Binding this site on a DUF192 domain-containing protein from an Anaerolineaceae bacterium poses a mixed chemical problem. Its helices and loops display aromatic and methionine side chains, which favor burial, beside charged groups that need water or a polar partner. A 92-residue minibinder must accommodate both. All structures and effects described here come from computation, not experiment.

Target sequence: MKTIQLRKSSPPRTLLNLKVCDTFFNRFRGLMLTKELAPDGGIMLVGDAESKVNASIHTMFMRYDITVLWLDKDRVLVDKVLAKKWKLYYAPQAPAQYILEMHPDRFDDFAIGDKFEIL

Starting binder sequence: MLEITIERRLVLDEQGEEHDAPVAYAEIEGVGIYLTEYGIYLYTDEETGEELPEDLPIHRDDLSPEEREAAYEEIERAIDEFMAVFRAALRQ

Computed backbone of the complex, before any changes:
């Protein structure tokens, strides 16, 4: 599984180290059953196109709550949630192509409209 | 022993197109799981099937840390087995 670096373009320029989930099985497995997350770690799920339905996630079998960020095709933040573990369904309120899942303490670090860049 | 069923069914993709494709089902820790190439569907026996009951066994207050860890390890084995069986079915 490939790791990439993603950074918020505006200050504070928070840097994230994310594992890319681009296969069906990696997207299903996600962070399920993972014991802990590094403060700057997590995963990125990559869709083929912007979608609300295909950008939906679950948190079943999770050991902890997570921060979820939904990015559009231009990697602009369009929705976010502090997702509770063991929930069937979370969906963005706007179409998204990238889904970032990360440490729950990161939730307040980002605001709708933030732009991200891949390094 | 995890009970897994696999059947070919008509499955809709996000565009509403029908596909004759494998669908795998298993119940793990009270959660019903359907795996398809076009989506994953989760449900519980409670009324709507969209939300899980808060009283699932894994959420019990009386589990020790060791018991909770053992339960997650068992879930992990079940999930990994289920995914392996579904992956094998896709190769057919």

Every mutation is in the binder, and each mutant is compared with the parent sequence, the best design up to that point.

## Mutant 1

Predicted affinity after Ile40 to Leu and His59 to Asn stands level with that of the parent sequence, which is retained. Strand residue 40 keeps target Phe28 but releases Phe24, while loop residue 59 leaves target Trp86. These losses appear tolerable in combination.

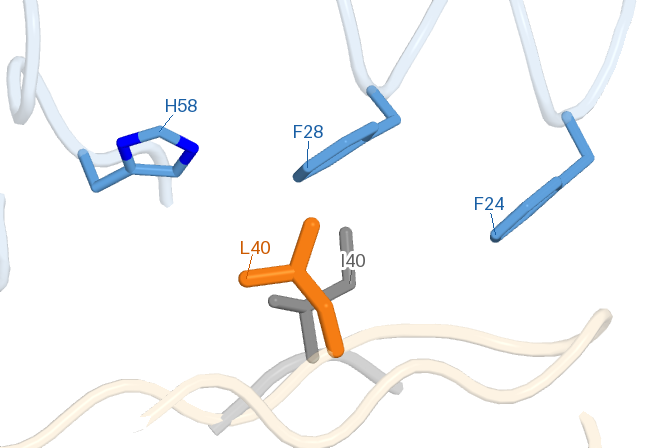
Ile40 to Leu near target Phe24, Phe28 and His58, with the old side chain gray, the new one orange and target residues blue. These views use one predicted model apiece and draw its polar contacts as dashes; the description keeps to bonds found in a majority of the models.

## Mutant 2

Under Glu14 to Tyr and Ile40 to Val, predicted affinity goes up, and both are carried forward. Loop residue 14 trades a hydrogen bond with target Asn54 for packing against Asp48, while the smaller Val40 still reaches target Phe24 and Phe28. A neutral ring may suit the acidic neighborhood better than a carboxylate, although neither mutation is tested alone.

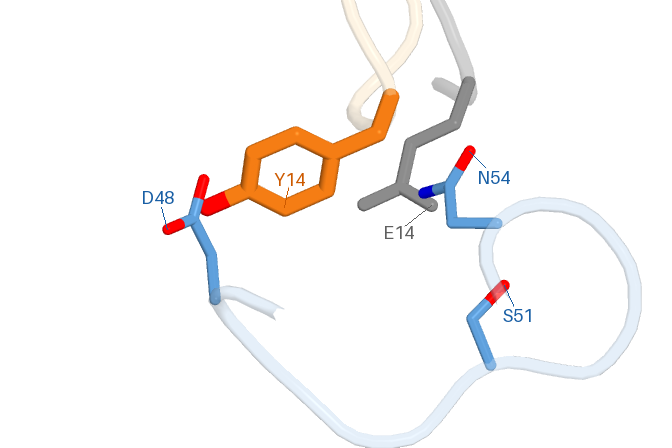
Glu14 to Tyr with target Asp48, Ser51 and Asn54.

## Mutant 3

Swapped into the parent sequence, Thr36 to Ser boosts predicted binding and is kept. Either side chain at this strand position only grazes target Phe24, so the contacts do not explain the gain.

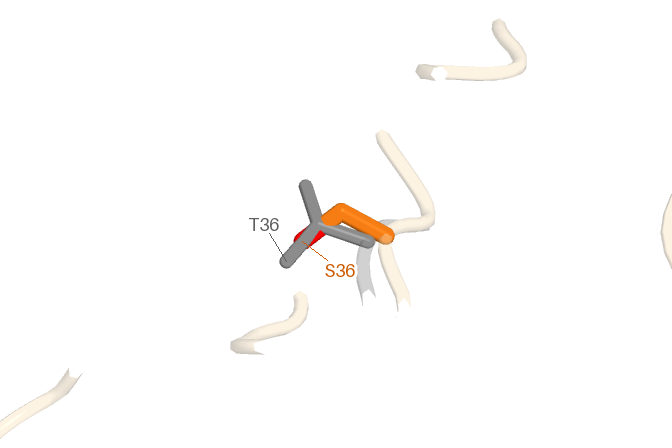
Thr36 to Ser, with no target residue close enough to draw.

## Mutant 4

The Glu37 to Val and Glu69 to Asp mutations spare predicted affinity, and the parent sequence stays. Loop residue 37 remains marginal to target Phe24. On the helix, Asp69 preserves the salt bridges to target Lys35 and Arg63, suggesting that a shorter acid can serve.

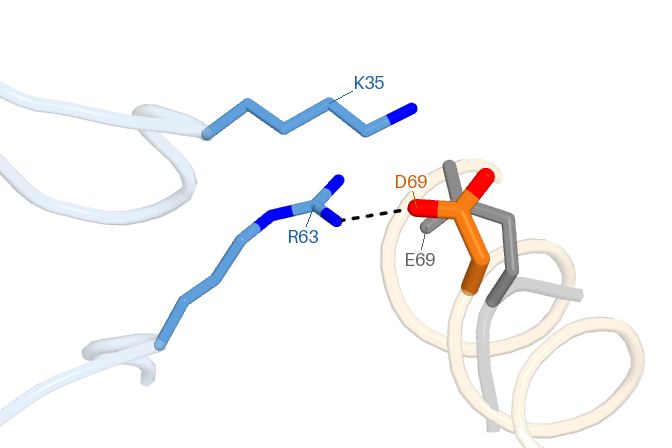
Glu69 to Asp with target Lys35 and Arg63.

## Mutant 5

The mutant with Ile33 to Gln and Tyr72 to Trp behaves computationally as a severely compromised binder. Gln33 puts a polar amide on the strand beside target Phe61 and loses Phe28. On the helix, Trp72 keeps the packing against target Leu33, Met62, Arg63 and Trp86 and adds Phe61, but lacks tyrosine's hydrogen bonds to Trp86 and the Met62 backbone. Either change could be responsible.

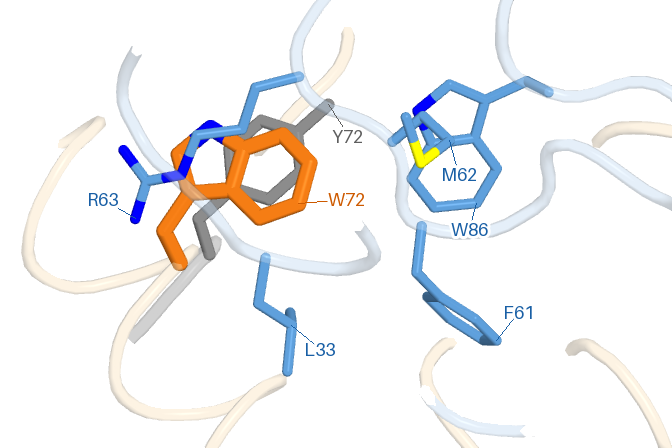
Tyr72 to Trp among target Leu33, Phe61, Met62, Arg63 and Trp86.

## Mutant 6

Versus the parent sequence, Leu35 to Phe is predicted to bind worse. This strand residue adds target Phe25 to its partners Phe24 and Phe28, but binder Ile33 loses Phe28. The larger ring may disturb neighboring packing more than its extra contact repays.

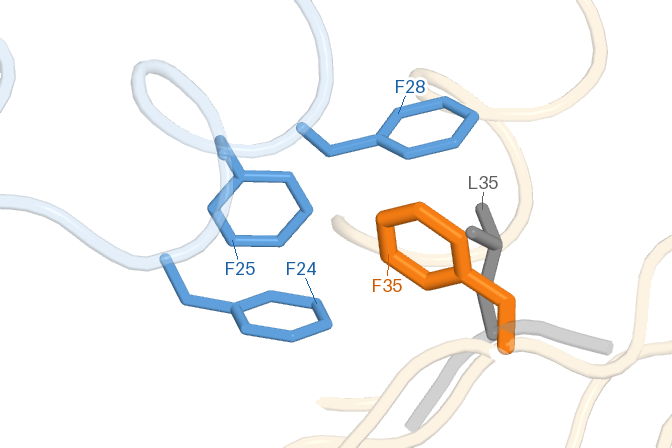
Leu35 to Phe against target Phe24, Phe25 and Phe28.

## Mutant 7

Computed affinity after Tyr14 to His and Tyr72 to Met stands far below that of the parent sequence. Tyr14, which in the current parent lies along target Ser51, Val53 and Asn54, gives way to a histidine touching only Asn54. Met72 retains only target Arg63 and forms neither hydrogen bond. Binder Leu56 also leaves target Trp86, although Leu52 gains Met60. The extensive loss at position 72 is a plausible cause, but is not isolated.

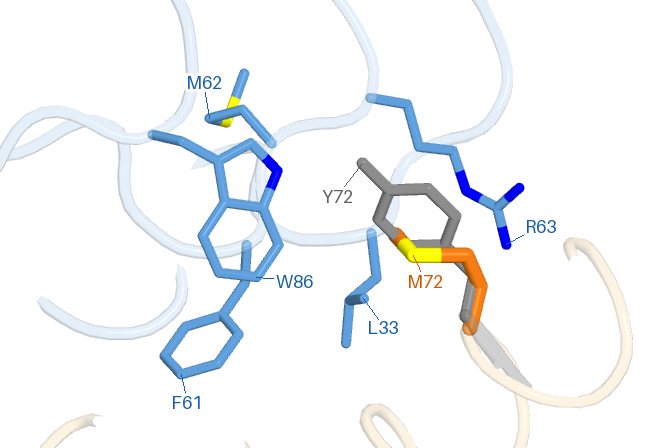
Tyr72 to Met with target Leu33, Phe61, Met62, Arg63 and Trp86.

## Mutant 8

Under Tyr14 to Leu and Ile79 to Tyr, modelled affinity goes down. Leu14 reaches only target Asn54. Helix residue 79 keeps target Leu33 and exchanges Phe61 for Phe28, Arg29 and Met32, while binder Ile33 and Met83 lose target Phe28 and Arg29, respectively. Crowding by the new ring and reduced loop coverage may both contribute.

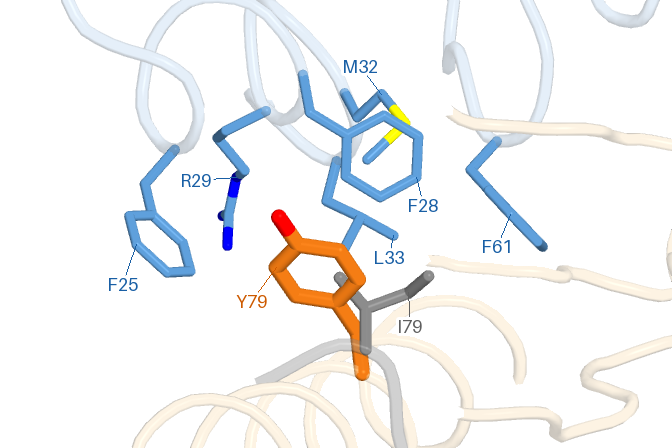
Ile79 to Tyr near target Phe28, Arg29, Met32, Leu33 and Phe61.

## Mutant 9

Introduced into the parent sequence, Arg87 to Pro sharply impairs predicted binding. Residue 87 still meets target Phe25, but binder Leu90 no longer does, and a new contact between binder Leu52 and target Met60 does not compensate. Proline lacks a backbone amide hydrogen and probably distorts the end of the helix.

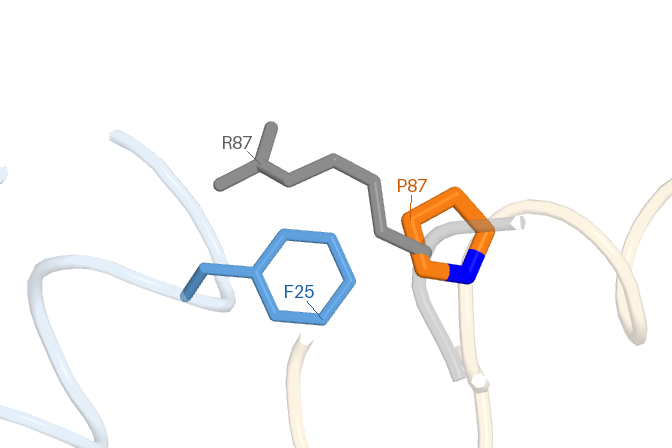
Arg87 to Pro beside target Phe25.

## Mutant 10

The Ser36 to Ala mutation compromises predicted affinity. The position stays peripheral to target Phe24, while binder Tyr14 loses target Ser51. Since serine outperforms both threonine and alanine, an unbranched side chain with a hydroxyl may help indirectly, perhaps by setting local binder geometry.

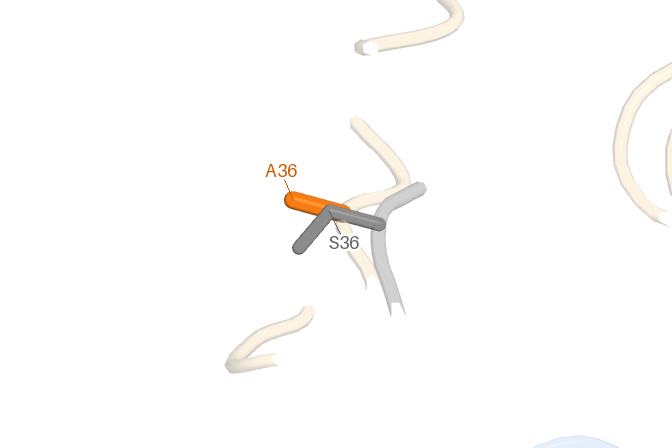
Ser36 to Ala, with no target residue near enough to show.

## Mutant 11

With Ser36 to Asp and Glu69 to Gln, the mutant is modelled as a badly compromised binder. No reliable bound arrangement emerges, so its contacts cannot be read. Gln69 removes the charge that paired with target Lys35 and Arg63, and Asp36 adds one to a sensitive strand position; either could be costly.

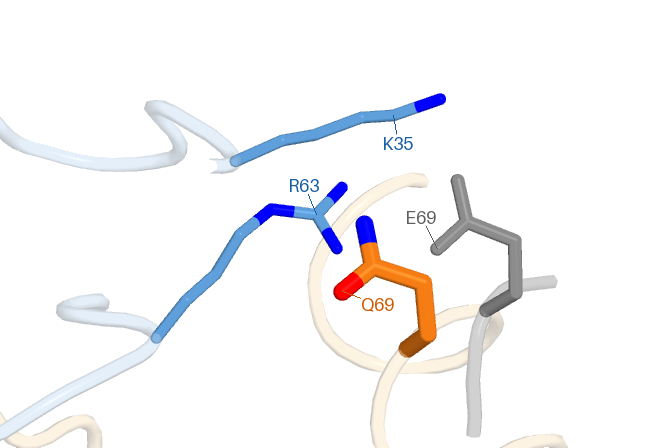
Glu69 to Gln, laid onto the parent's pose, with target Lys35 and Arg63.

## Mutant 12

Versus the parent sequence, Thr44 to Val with Ile79 to Leu is expected to bind better, and both are adopted. Leu79 moves from target Leu33 and Phe61 to Phe28 and Met32, as binder Ile33 releases Phe28. Loop residue 44, formerly against target Leu88, now only brushes it and Met60, while binder Pro53 settles onto both. Rearranged nonpolar packing may explain the gain, which cannot be assigned to either mutation.

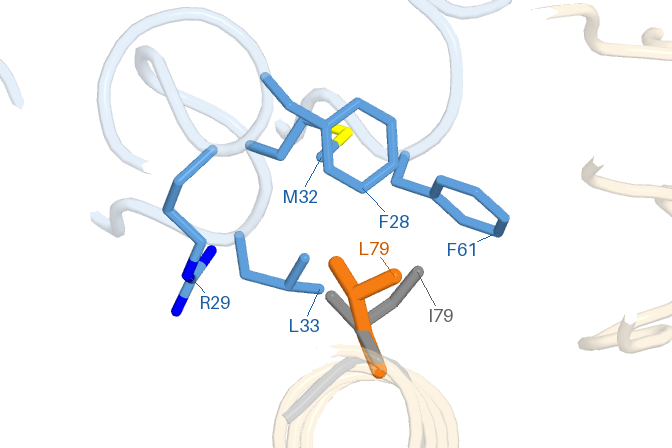
Ile79 to Leu with target Phe28, Arg29, Met32, Leu33 and Phe61.

## Mutant 13

Predicted affinity after Glu37 to Ser and Leu79 to Pro stands far below that of the parent sequence, and the complex cannot be modelled with confidence. Glu37 hardly engaged the target, whereas Leu79 covered target Phe28 and Met32. A proline within the binding helix is therefore the likelier cause, though it is not tested alone.

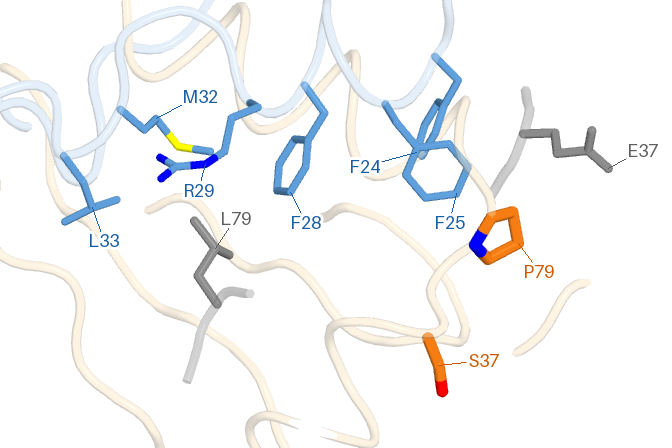
Leu79 to Pro and Glu37 to Ser, laid onto the parent's pose, near target Phe24, Phe28 and Met32.

## Mutant 14

Under His59 to Glu, computed affinity goes down. The loop residue exchanges packing on target Trp86 for a salt bridge to Lys85. Binder Glu29 gains target Trp86, but Pro53 loses Met60 and Trp86, and Tyr14 loses a hydrogen bond to target Asp48. As asparagine was tolerated here in an earlier pair, the cost may lie in the new charge and altered loop packing more than in losing histidine.

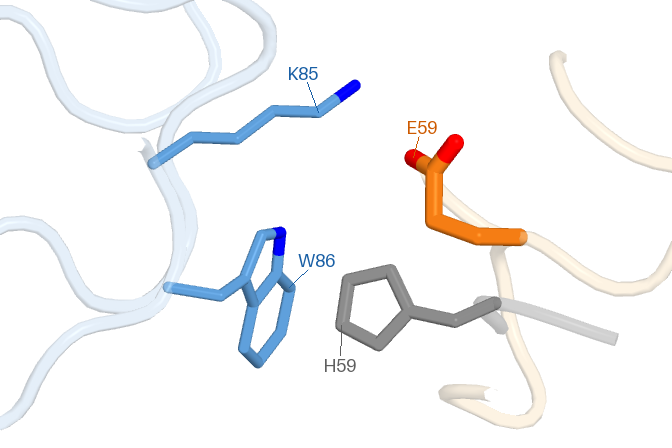
His59 to Glu with target Lys85 and Trp86.

## Mutant 15

Swapped into the parent sequence, Glu69 to Ser and Arg87 to Asn greatly impair modelled binding. Ser69 forms no salt bridge to target Lys35 or Arg63, though binder Glu73 takes up Lys35; Asn87 stays on target Phe25. Binder Leu35 loses target Phe24, and Pro53 loses Met60 and Trp86. The result is consistent with a need for an acid at 69, but Asn87 may share the cost.

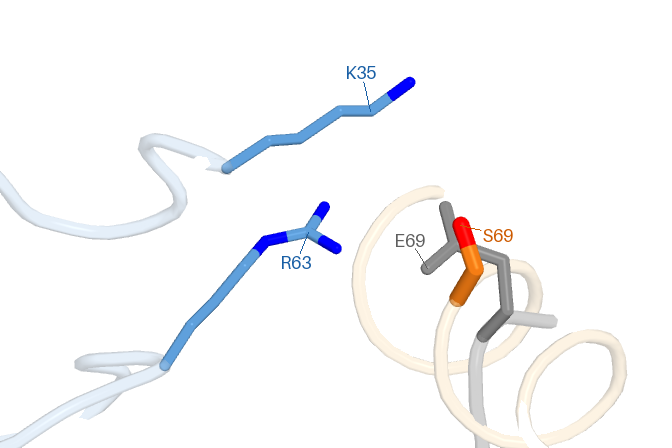
Glu69 to Ser with target Lys35 and Arg63.

## Mutant 16

The Ile75 to Tyr mutation severely compromises predicted affinity. This helix position meets target Leu33, Phe61 and Trp86 both before and after. Binder Leu79 gains target Arg29 and Leu33, but binder Leu35 loses target Phe24 and Pro53 loses Met60 and Trp86. The bulky ring probably forces the surrounding interface to shift.

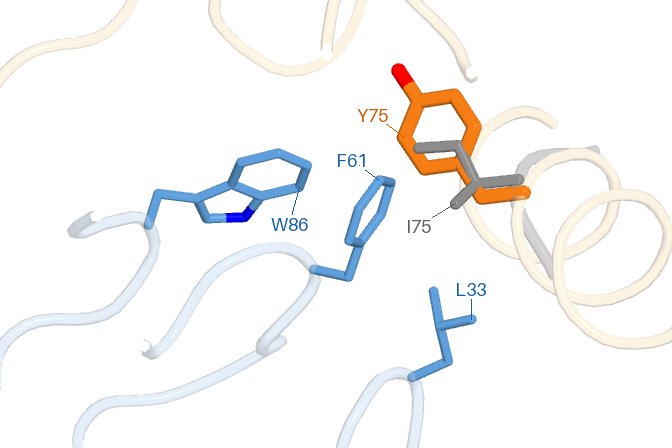
Ile75 to Tyr against target Leu33, Phe61 and Trp86.

## Mutant 17

The Val44 to Ala mutant behaves in the model as a compromised binder. Light contact with target Met60 and Leu88 disappears, and binder Pro53 leaves Met60, Trp86 and Leu88, with binder Leu52 recovering Met60. Valine may act chiefly by supporting the Pro53 loop.

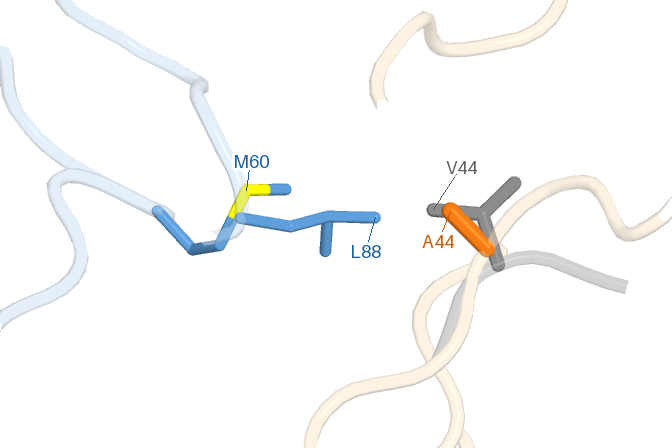
Val44 to Ala near target Met60 and Leu88.

## Mutant 18

Versus the parent sequence, Ile28 to Val with Tyr72 to Met is predicted to bind far worse. Strand residue 28 keeps target Phe61, whereas Met72 again retains only target Arg63. Binder Leu79 shifts from target Phe28 and Met32 to Phe61. All mutants replacing Tyr72 lose its hydrogen bonds and fare much worse, which implicates this residue, although each carries a second mutation.

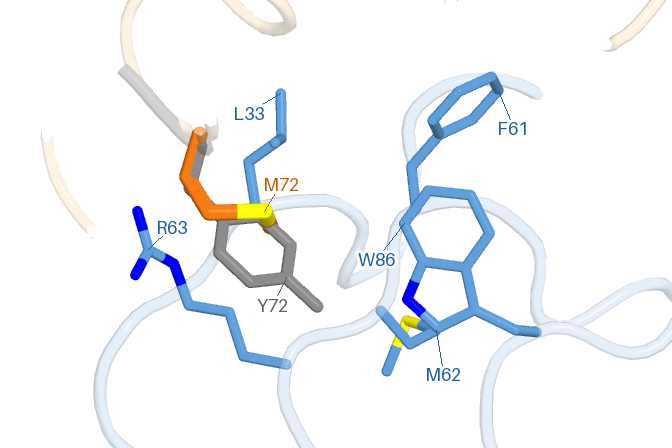
Tyr72 to Met beside target Leu33, Phe61, Met62, Arg63 and Trp86.

## The final design and the site's preferences

The best design is mutant 12, carrying Glu14 to Tyr, Thr36 to Ser, Ile40 to Val, Thr44 to Val and Ile79 to Leu. It is predicted to bind far better than the starting binder, with a confidently modelled interface.

Final binder sequence: MLEITIERRLVLDYQGEEHDAPVAYAEIEGVGIYLSEYGVYLYVDEETGEELPEDLPIHRDDLSPEEREAAYEEIERALDEFMAVFRAALRQ

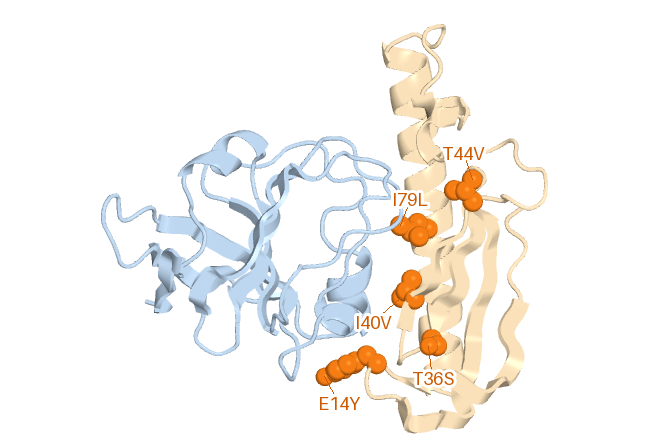
The final complex, with the target pale blue, the binder pale orange and side chains differing from the start as orange spheres.

The predictions favor moderately sized aliphatic side chains over the target's nonpolar core: binder Ile33 and Ile75 on Phe61, Leu35 and Val40 on Phe24 and Phe28, and Leu79 on Phe28 and Met32. Binder Val44 appears to help Pro53 cover target Met60, Trp86 and Leu88, while the end of the helix covers Phe25.

Among polar positions, they favor binder Tyr72, which both packs and hydrogen bonds at target Met62 and Trp86, and an acid at 69 facing target Lys35 and Arg63. Tyrosine at 14 and serine at 36 are also preferred, the latter for reasons the contacts leave unclear. Binder Glu76 and Asp80 pair with target Arg29 but remain untested.

The predictions disfavor aromatic enlargement at 35 and 75, proline in the binding helix, glutamate at 59 and alanine at 36 or 44. At this site, a new contact appears to be of little use if it unsettles the packing around it.